The nanobody covered a mostly helical surface of a histidine kinase from Oceanospirillaceae, where nonpolar side chains lie beside a run of acidic ones.

Target sequence: MSQLAAHFDQEALSMLQEVMDDEFPELVDVYLRDSDQRLPLLHQAIAAESADDIRELAHSFKGASSNVSAHVLAELCFGLEKAGRDNELANVQEQLSDIEREYHQVKSLLQGMING

Starting nanobody: QVQLVESGGGSVQAGGSLRLSCAASGNTSSISVFGWFRQAPGKEREGVAALYVFLNIGYYADSVKGRFTVSLDNAKNTVYLQMNSLKPEDTALYYCAAAVRISSGSALRAESYDYWGQGTQVTVSA

Co-folded model of the target and the binder:
């Protein structure tokens, strides 16, 4: 089983790469830069117990992750978005830790695709 | 051919908010990035924010991060710049711009943009 299949919708990712062609590396760069900056903001929102900020940051992270076919990461972001929406903050630090672990895999794989 | 029309400029006191709109028309499906630029009197035009359309992600100049938010309404082909916590230093003529293709790392560079609006004035009083 390929590493990509564990983290991405492979058919959607292949189609995205084909459609974007020589623009795919810039798409990946934009996504990774935004995601790297979003994680500290999520930590801050959790520390502040700001359900609205958690919801908004997770919602946009979910959308961007879906658009790069990272469906596993998108599902985790949806869980955090829901926690913020429902003001159920007891487990959001653990949820963010899960998101960070999955993001590191997504980042490594995307970087491998644009460097290889 | 893409046409861009800005609106929503005006005068506001420091600490206030304004929302700029940029209505896009013509062959807008080819646009990959929208940008907001500003030019204060006696200064060069500078990039403020950019929106990468496919990812729906905003990029921001350091001077506006946390205060400005760019967004897109696809149904209306309209890009917005929400400006909060405005400072007198934000006083400028604000331009909307659009690009078919952006070179790596160039979303806040005016040279990357193919189409430009006529601008809308924002004035922030102390």
């Amino acid at each position: 089983m390929s590493q990509l299949a564990a983290h991405f919708d492979q058919e959607a990712l292949s189609m995205l790469q084909e459609v974007m062609d020589d623009e795919f590396p810039e798409l990946v760069d934009v996504y990774l830069r935004d995601s790297d900056q979003r994680l500290p903001l999520l930590h801050q929102a959790i520390a502040a117990e700001s359900a609205d900020d958690i919801r908004e940051l997770a919602h946009s992270f979910k959308g961007a992750s879906s658009n790069v076919s990272a469906h596993v990461l998108a599902e985790l972001c949806f869980g955090l978005e829901k926690a913020g929406r429902d003001n159920e903050l007891a487990n959001v630090q653990e949820q963010l830790s899960d998101i960070e672990r999955e993001y590191h895999q997504v980042k490594s794989l995307l970087q491998g695709m644009i460097n290889g | 051919q893409v046409q861009l029309v800005e609106s929503g400029g005006g005068s506001v006191q420091a600490g206030g908010s304004l929302r700029l709109s940029c209505a896009a028309s013509g062959n807008t499906s080819s646009i990959s990035v929208f940008g907001w630029f500003r030019q204060a009197p006696g200064k060069e035009r500078e990039g403020v924010a950019a929106l990468y359309v496919f990812l729906n992600i905003g990029y921001y100049a350091d001077s506006v991060k946390g205060r400005f938010t760019v967004s897109l309404d696809n149904a209306k082909n309209t890009v917005y710049l929400q400006m909060n916590s405005l400072k007198p230093e934000d006083t400028a003529l604000y331009y909307c711009a659009a690009a078919v293709r952006i070179s790596s790392g160039s979303a806040l560079r005016a040279e990357s943009y193919d189409y430009w609006g006529q601008g809308t004035q924002v004035t922030v009083s102390a």

At the start, the binder's CDR2 residues Y52, F54, L55 and I57 spread over the target's L16, L27, V30, Y31, D34, A64 and N67. The binder's Y59 met target R33, and R101 in CDR3 formed salt bridges with target D22 and E23. Numbering is sequential along each chain, with no antibody scheme applied.

Every structure and effect on binding described here came from computation, not from measurement. Each candidate added one substitution to the reference, the best design up to that point.

## Candidate 1: S104R

S104R, in CDR3, was expected to enhance affinity greatly. The serine had only grazed the target's E26 and D29, whereas arginine lay against P25 and E26 and formed a salt bridge with D29. Its length and positive charge probably suited this acidic stretch. The candidate became the reference.

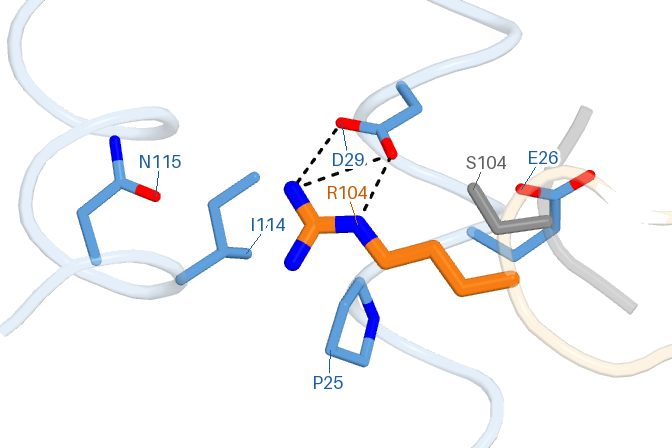
S104R near target P25, E26 and D29, with the old side chain in gray, the new one in orange and target residues in blue. Throughout, dashed lines are the polar contacts of just the one model drawn; some don't hold up in repeat predictions, and the text doesn't count them.

## Candidate 2: G105R

A large loss of affinity was predicted for G105R, at the next CDR3 position. The glycine's backbone had hydrogen-bonded to target E26, but with arginine the complex could not be modelled reliably. The loop may need glycine's small size or flexibility here. The reference was unchanged.

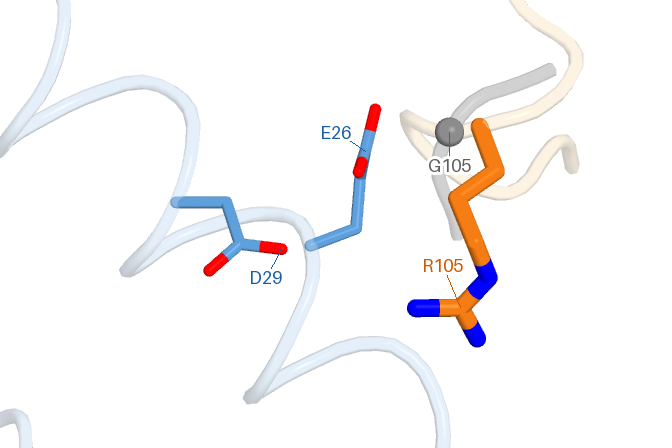
G105R laid onto the reference's pose, with target E26 and D29.

## Candidate 3: S32K

S32K, in CDR1, was expected to enhance affinity. Serine had made no lasting contact, while lysine reached target E23, resting on it and forming a salt bridge that likely explains the gain. Elsewhere, binder I102 settled against target E26 and L27, and binder G105 lost its hydrogen bond to E26. The new reference carried S104R and S32K.

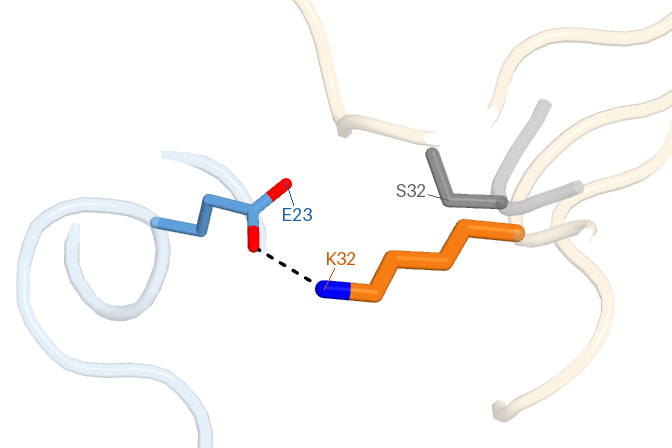
S32K beside target E23.

## Candidate 4: G105R

On this reference, G105R was expected to reduce affinity. The glycine now only brushed target E26, and arginine found no stable partner, although binder R104 gained contact with target D29. As before, extra positive charge here brought no benefit, perhaps because it disturbed the loop. Glycine stayed.

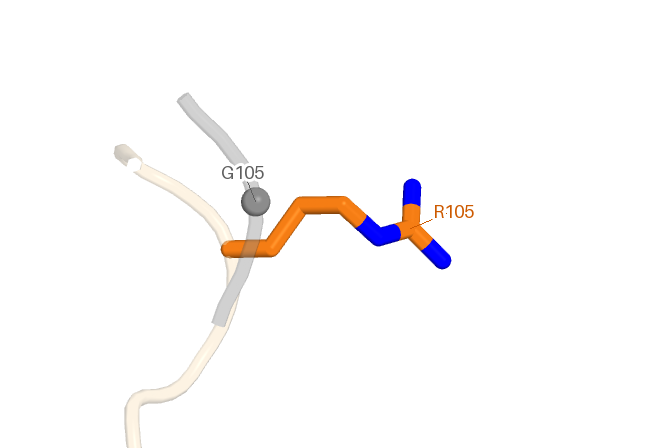
G105R, with no target residue close enough to be drawn.

## Candidate 5: F54L

F54L, in CDR2, left predicted affinity essentially unchanged. Phenylalanine had rested on the target's L16, L27 and N67. Leucine kept only L27 of these, along with the backbone hydrogen bond to N67. A fairly large aliphatic side chain apparently sufficed, but the reference retained F54.

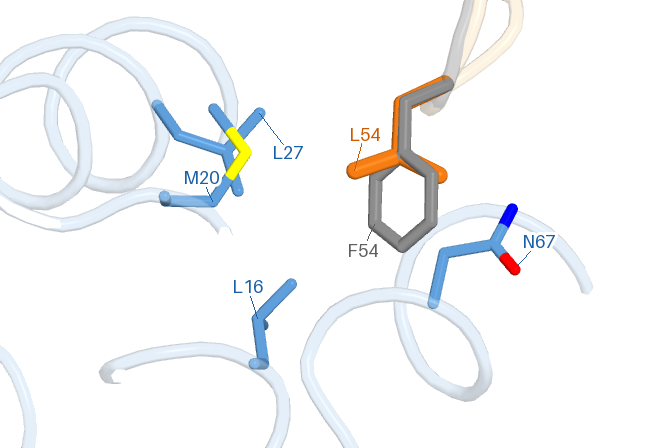
F54L among target L16, M20, L27 and N67.

## Candidate 6: R101Y

Little change in affinity was expected from R101Y, in CDR3. Tyrosine replaced the salt bridge to target D22 with a hydrogen bond and lay against both D22 and E23, which may have offset the lost charge. Binder G105 regained its bond to target E26, binder I102 left target L27, and binder K65 came near the like-charged target R33. R101 was kept.

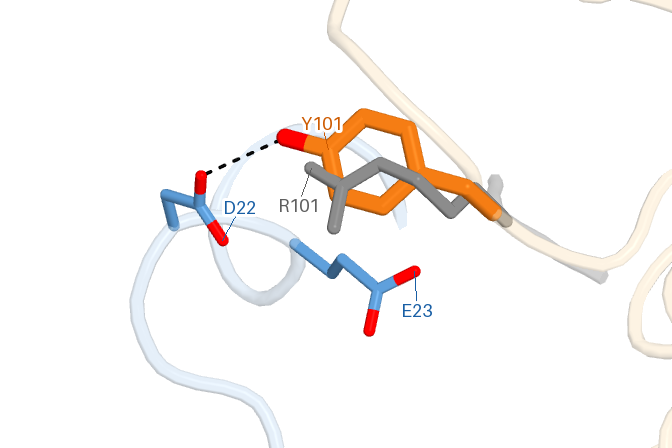
R101Y next to target D22 and E23.

## Candidate 7: F54T

F54T was expected to reduce affinity sharply. Like leucine, threonine kept the contact with target L27 and the backbone bond to N67 while giving up the packing on L16 and N67. Binder L55 gained a backbone bond to N67, and binder I102 lost L27. These contacts do little to separate threonine from leucine; its smaller, more polar side chain may cover the nonpolar patch poorly. It was discarded.

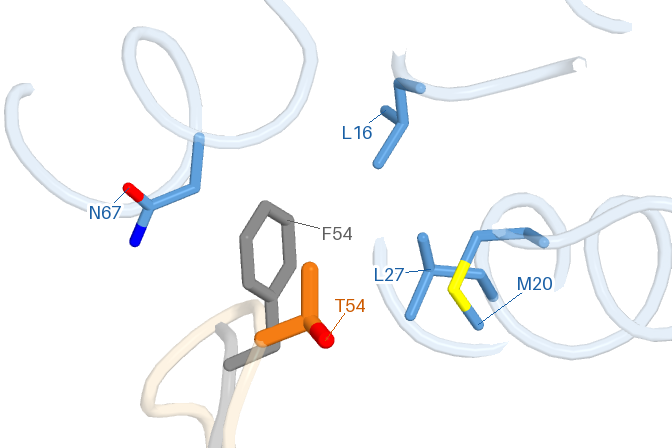
F54T among target L16, M20, L27 and N67.

## Candidate 8: K32R

With K32R, in CDR1, expected affinity stayed about level. Arginine preserved the salt bridge to target E23 without lysine's close packing, suggesting that charge and reach mattered most. Binder R104 gained a salt bridge to target E26, while binder I57 and Y59 lost their packing on target V30 and R33, respectively. Lysine remained.

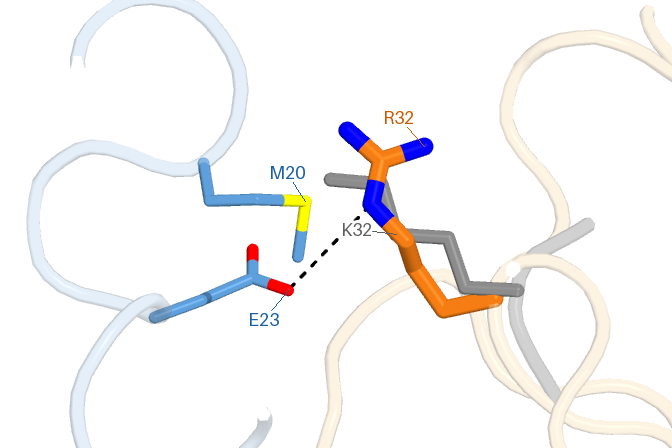
K32R near target M20 and E23.

## Candidate 9: I102R

The prediction for I102R, in CDR3, was a steep fall in affinity. Isoleucine had lain against target E26 and L27, its backbone hydrogen-bonded to E23. The arginine variant gave no dependable binding arrangement. Despite the nearby acids, a long charged group probably fits badly against L27. The reference kept I102.

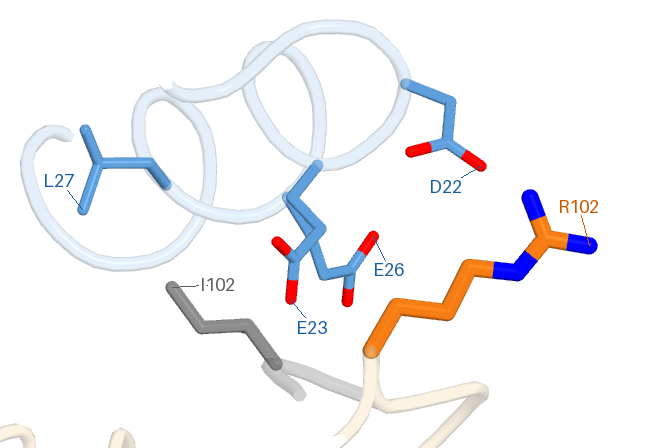
I102R laid onto the reference's pose, with target D22, E23, E26 and L27.

## Candidate 10: K32T

K32T was expected to reduce affinity substantially. Threonine lost the salt bridge and packing with target E23 and, like the original serine, made no persistent contact. Binder I102 also left target L27, while binder G105 recovered its bond to E26. Position 32 thus seemed to need a long, positive side chain, and K32 stayed.

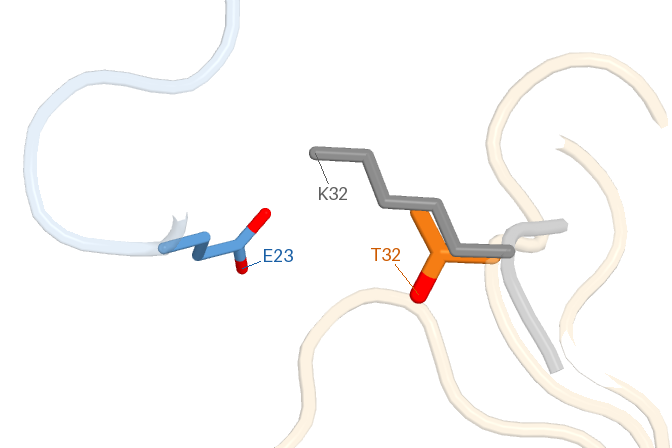
K32T beside target E23.

## Candidate 11: R101N

Lower affinity was predicted for R101N. Arginine had paired with target D22 and rested on E23, but asparagine only skimmed E23. Since uncharged tyrosine had been tolerated, the likelier problem was insufficient reach. The substitution was dropped.

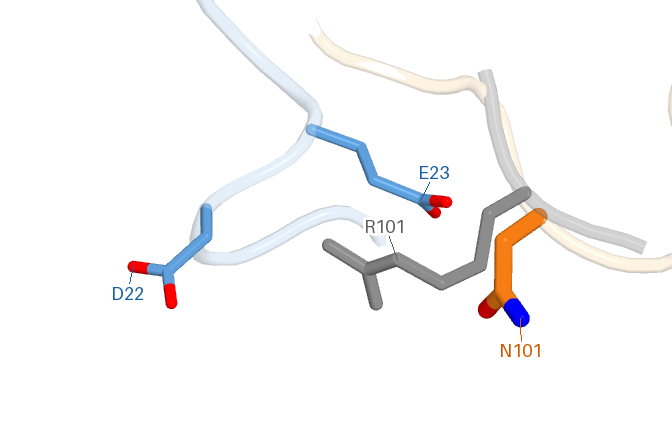
R101N next to target D22 and E23.

## Candidate 12: I57F

I57F, in CDR2, was expected to reduce affinity severely. Isoleucine had nestled against the target's V30, D34 and A64, whereas no trustworthy complex emerged with phenylalanine. The rigid ring may be too bulky for that space. The reference held.

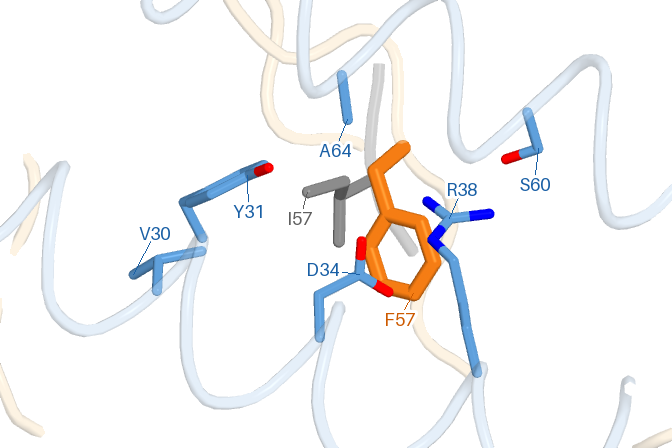
I57F amid target V30, Y31, D34, R38, S60 and A64.

## Candidate 13: Y59H

Y59H, in CDR2, had no clear effect on predicted affinity. Tyrosine had leaned on target R33, while histidine had no consistent partner, and binder R101 gained a salt bridge to target E23. The R33 contact may therefore be dispensable, or its loss was compensated. Y59 was retained.

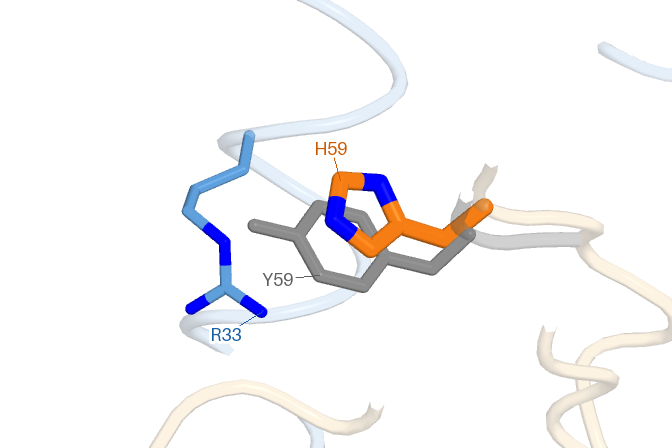
Y59H near target R33.

## Candidate 14: Y52N

For Y52N, also in CDR2, a major drop in affinity was expected. Both side chains touched target V30, and binder Y59 shifted from target R33 to V30, so the contacts do not readily explain the loss. The aromatic ring may shield nonpolar surface or support the loop better than a small amide. Tyrosine stayed.

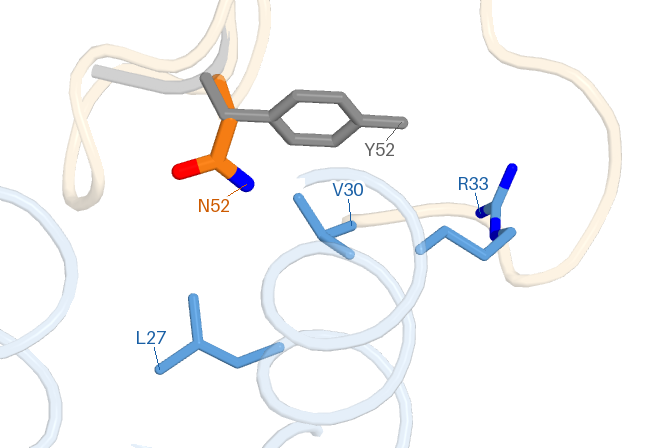
Y52N with target L27, V30 and R33.

## Candidate 15: G58Y

G58Y, in CDR2, was expected to reduce affinity. Glycine had been in marginal contact with target D34, and tyrosine gained no firm hold. Binder Y59 lost target R33, while binder R101 and R104 gained salt bridges to target E23 and E26, respectively. These changes leave the decline unexplained, though the ring may have strained the backbone. It was not carried forward.

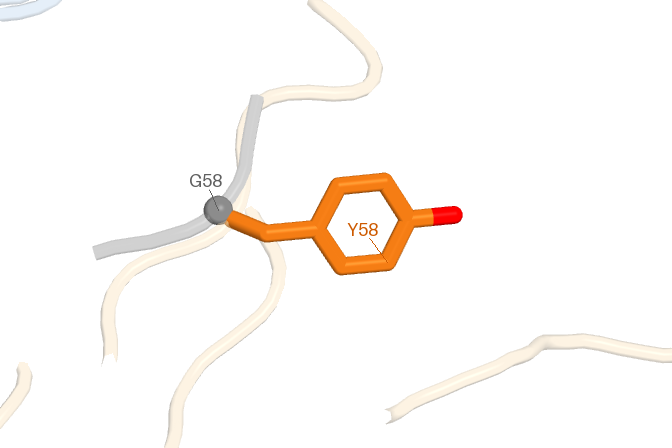
G58Y, with no target residue near enough to be shown.

## Candidate 16: S103N

Enhanced affinity was predicted for S103N, in CDR3. Serine had scarcely reached target E26. Asparagine hydrogen-bonded to the backbone of target D22 and lay against E23 and E26, its longer amide apparently spanning a gap that serine could not. The candidate became the reference.

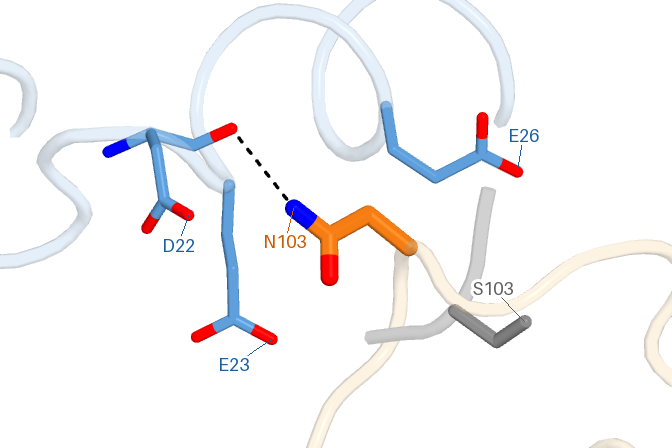
S103N beside target D22, E23 and E26.

## The final design

The best design overall combined S32K, S103N and S104R. Its interface was modelled with confidence, and its expected affinity was far above that of the start.

Final nanobody: QVQLVESGGGSVQAGGSLRLSCAASGNTSSIKVFGWFRQAPGKEREGVAALYVFLNIGYYADSVKGRFTVSLDNAKNTVYLQMNSLKPEDTALYYCAAAVRINRGSALRAESYDYWGQGTQVTVSA

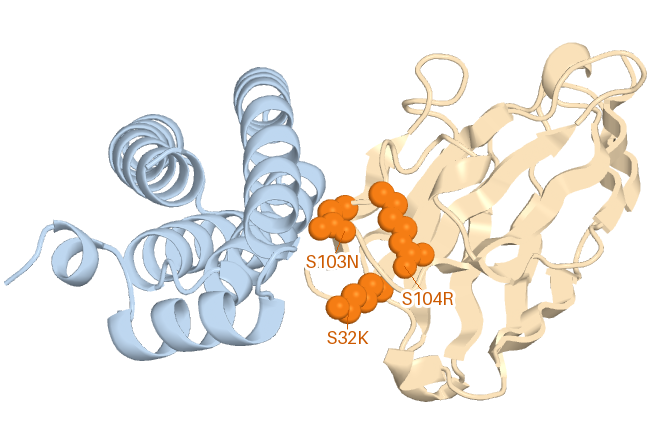
The final complex, with the target in pale blue, the binder in pale orange and the side chains that differ from the start as orange spheres.

## What this target wants

Over the target's nonpolar patch around L16, L27, V30, Y31 and A64, the predictions favored sizeable hydrophobic binder residues: tyrosine at 52, phenylalanine or leucine at 54, and isoleucine at 57 and 102. Binder L55 also sat there but was never varied.

Along the acidic stretch from target D22 to D29, they favored side chains able to reach and bond: lysine or arginine at binder position 32, arginine or tyrosine at 101, and asparagine at 103. Arginine at 104 brought a large predicted gain, although its contacts varied and were not among the steady ones in the final model. Position 59 tolerated histidine.

The predictions disfavored short polar residues at binder positions 32, 52, 54 and 101, phenylalanine at 57, and large replacements for the glycines at 58 and 105. Added positive charge helped where it reached a carboxylate, and arginine at 102 or 105 was disfavored despite the acids nearby.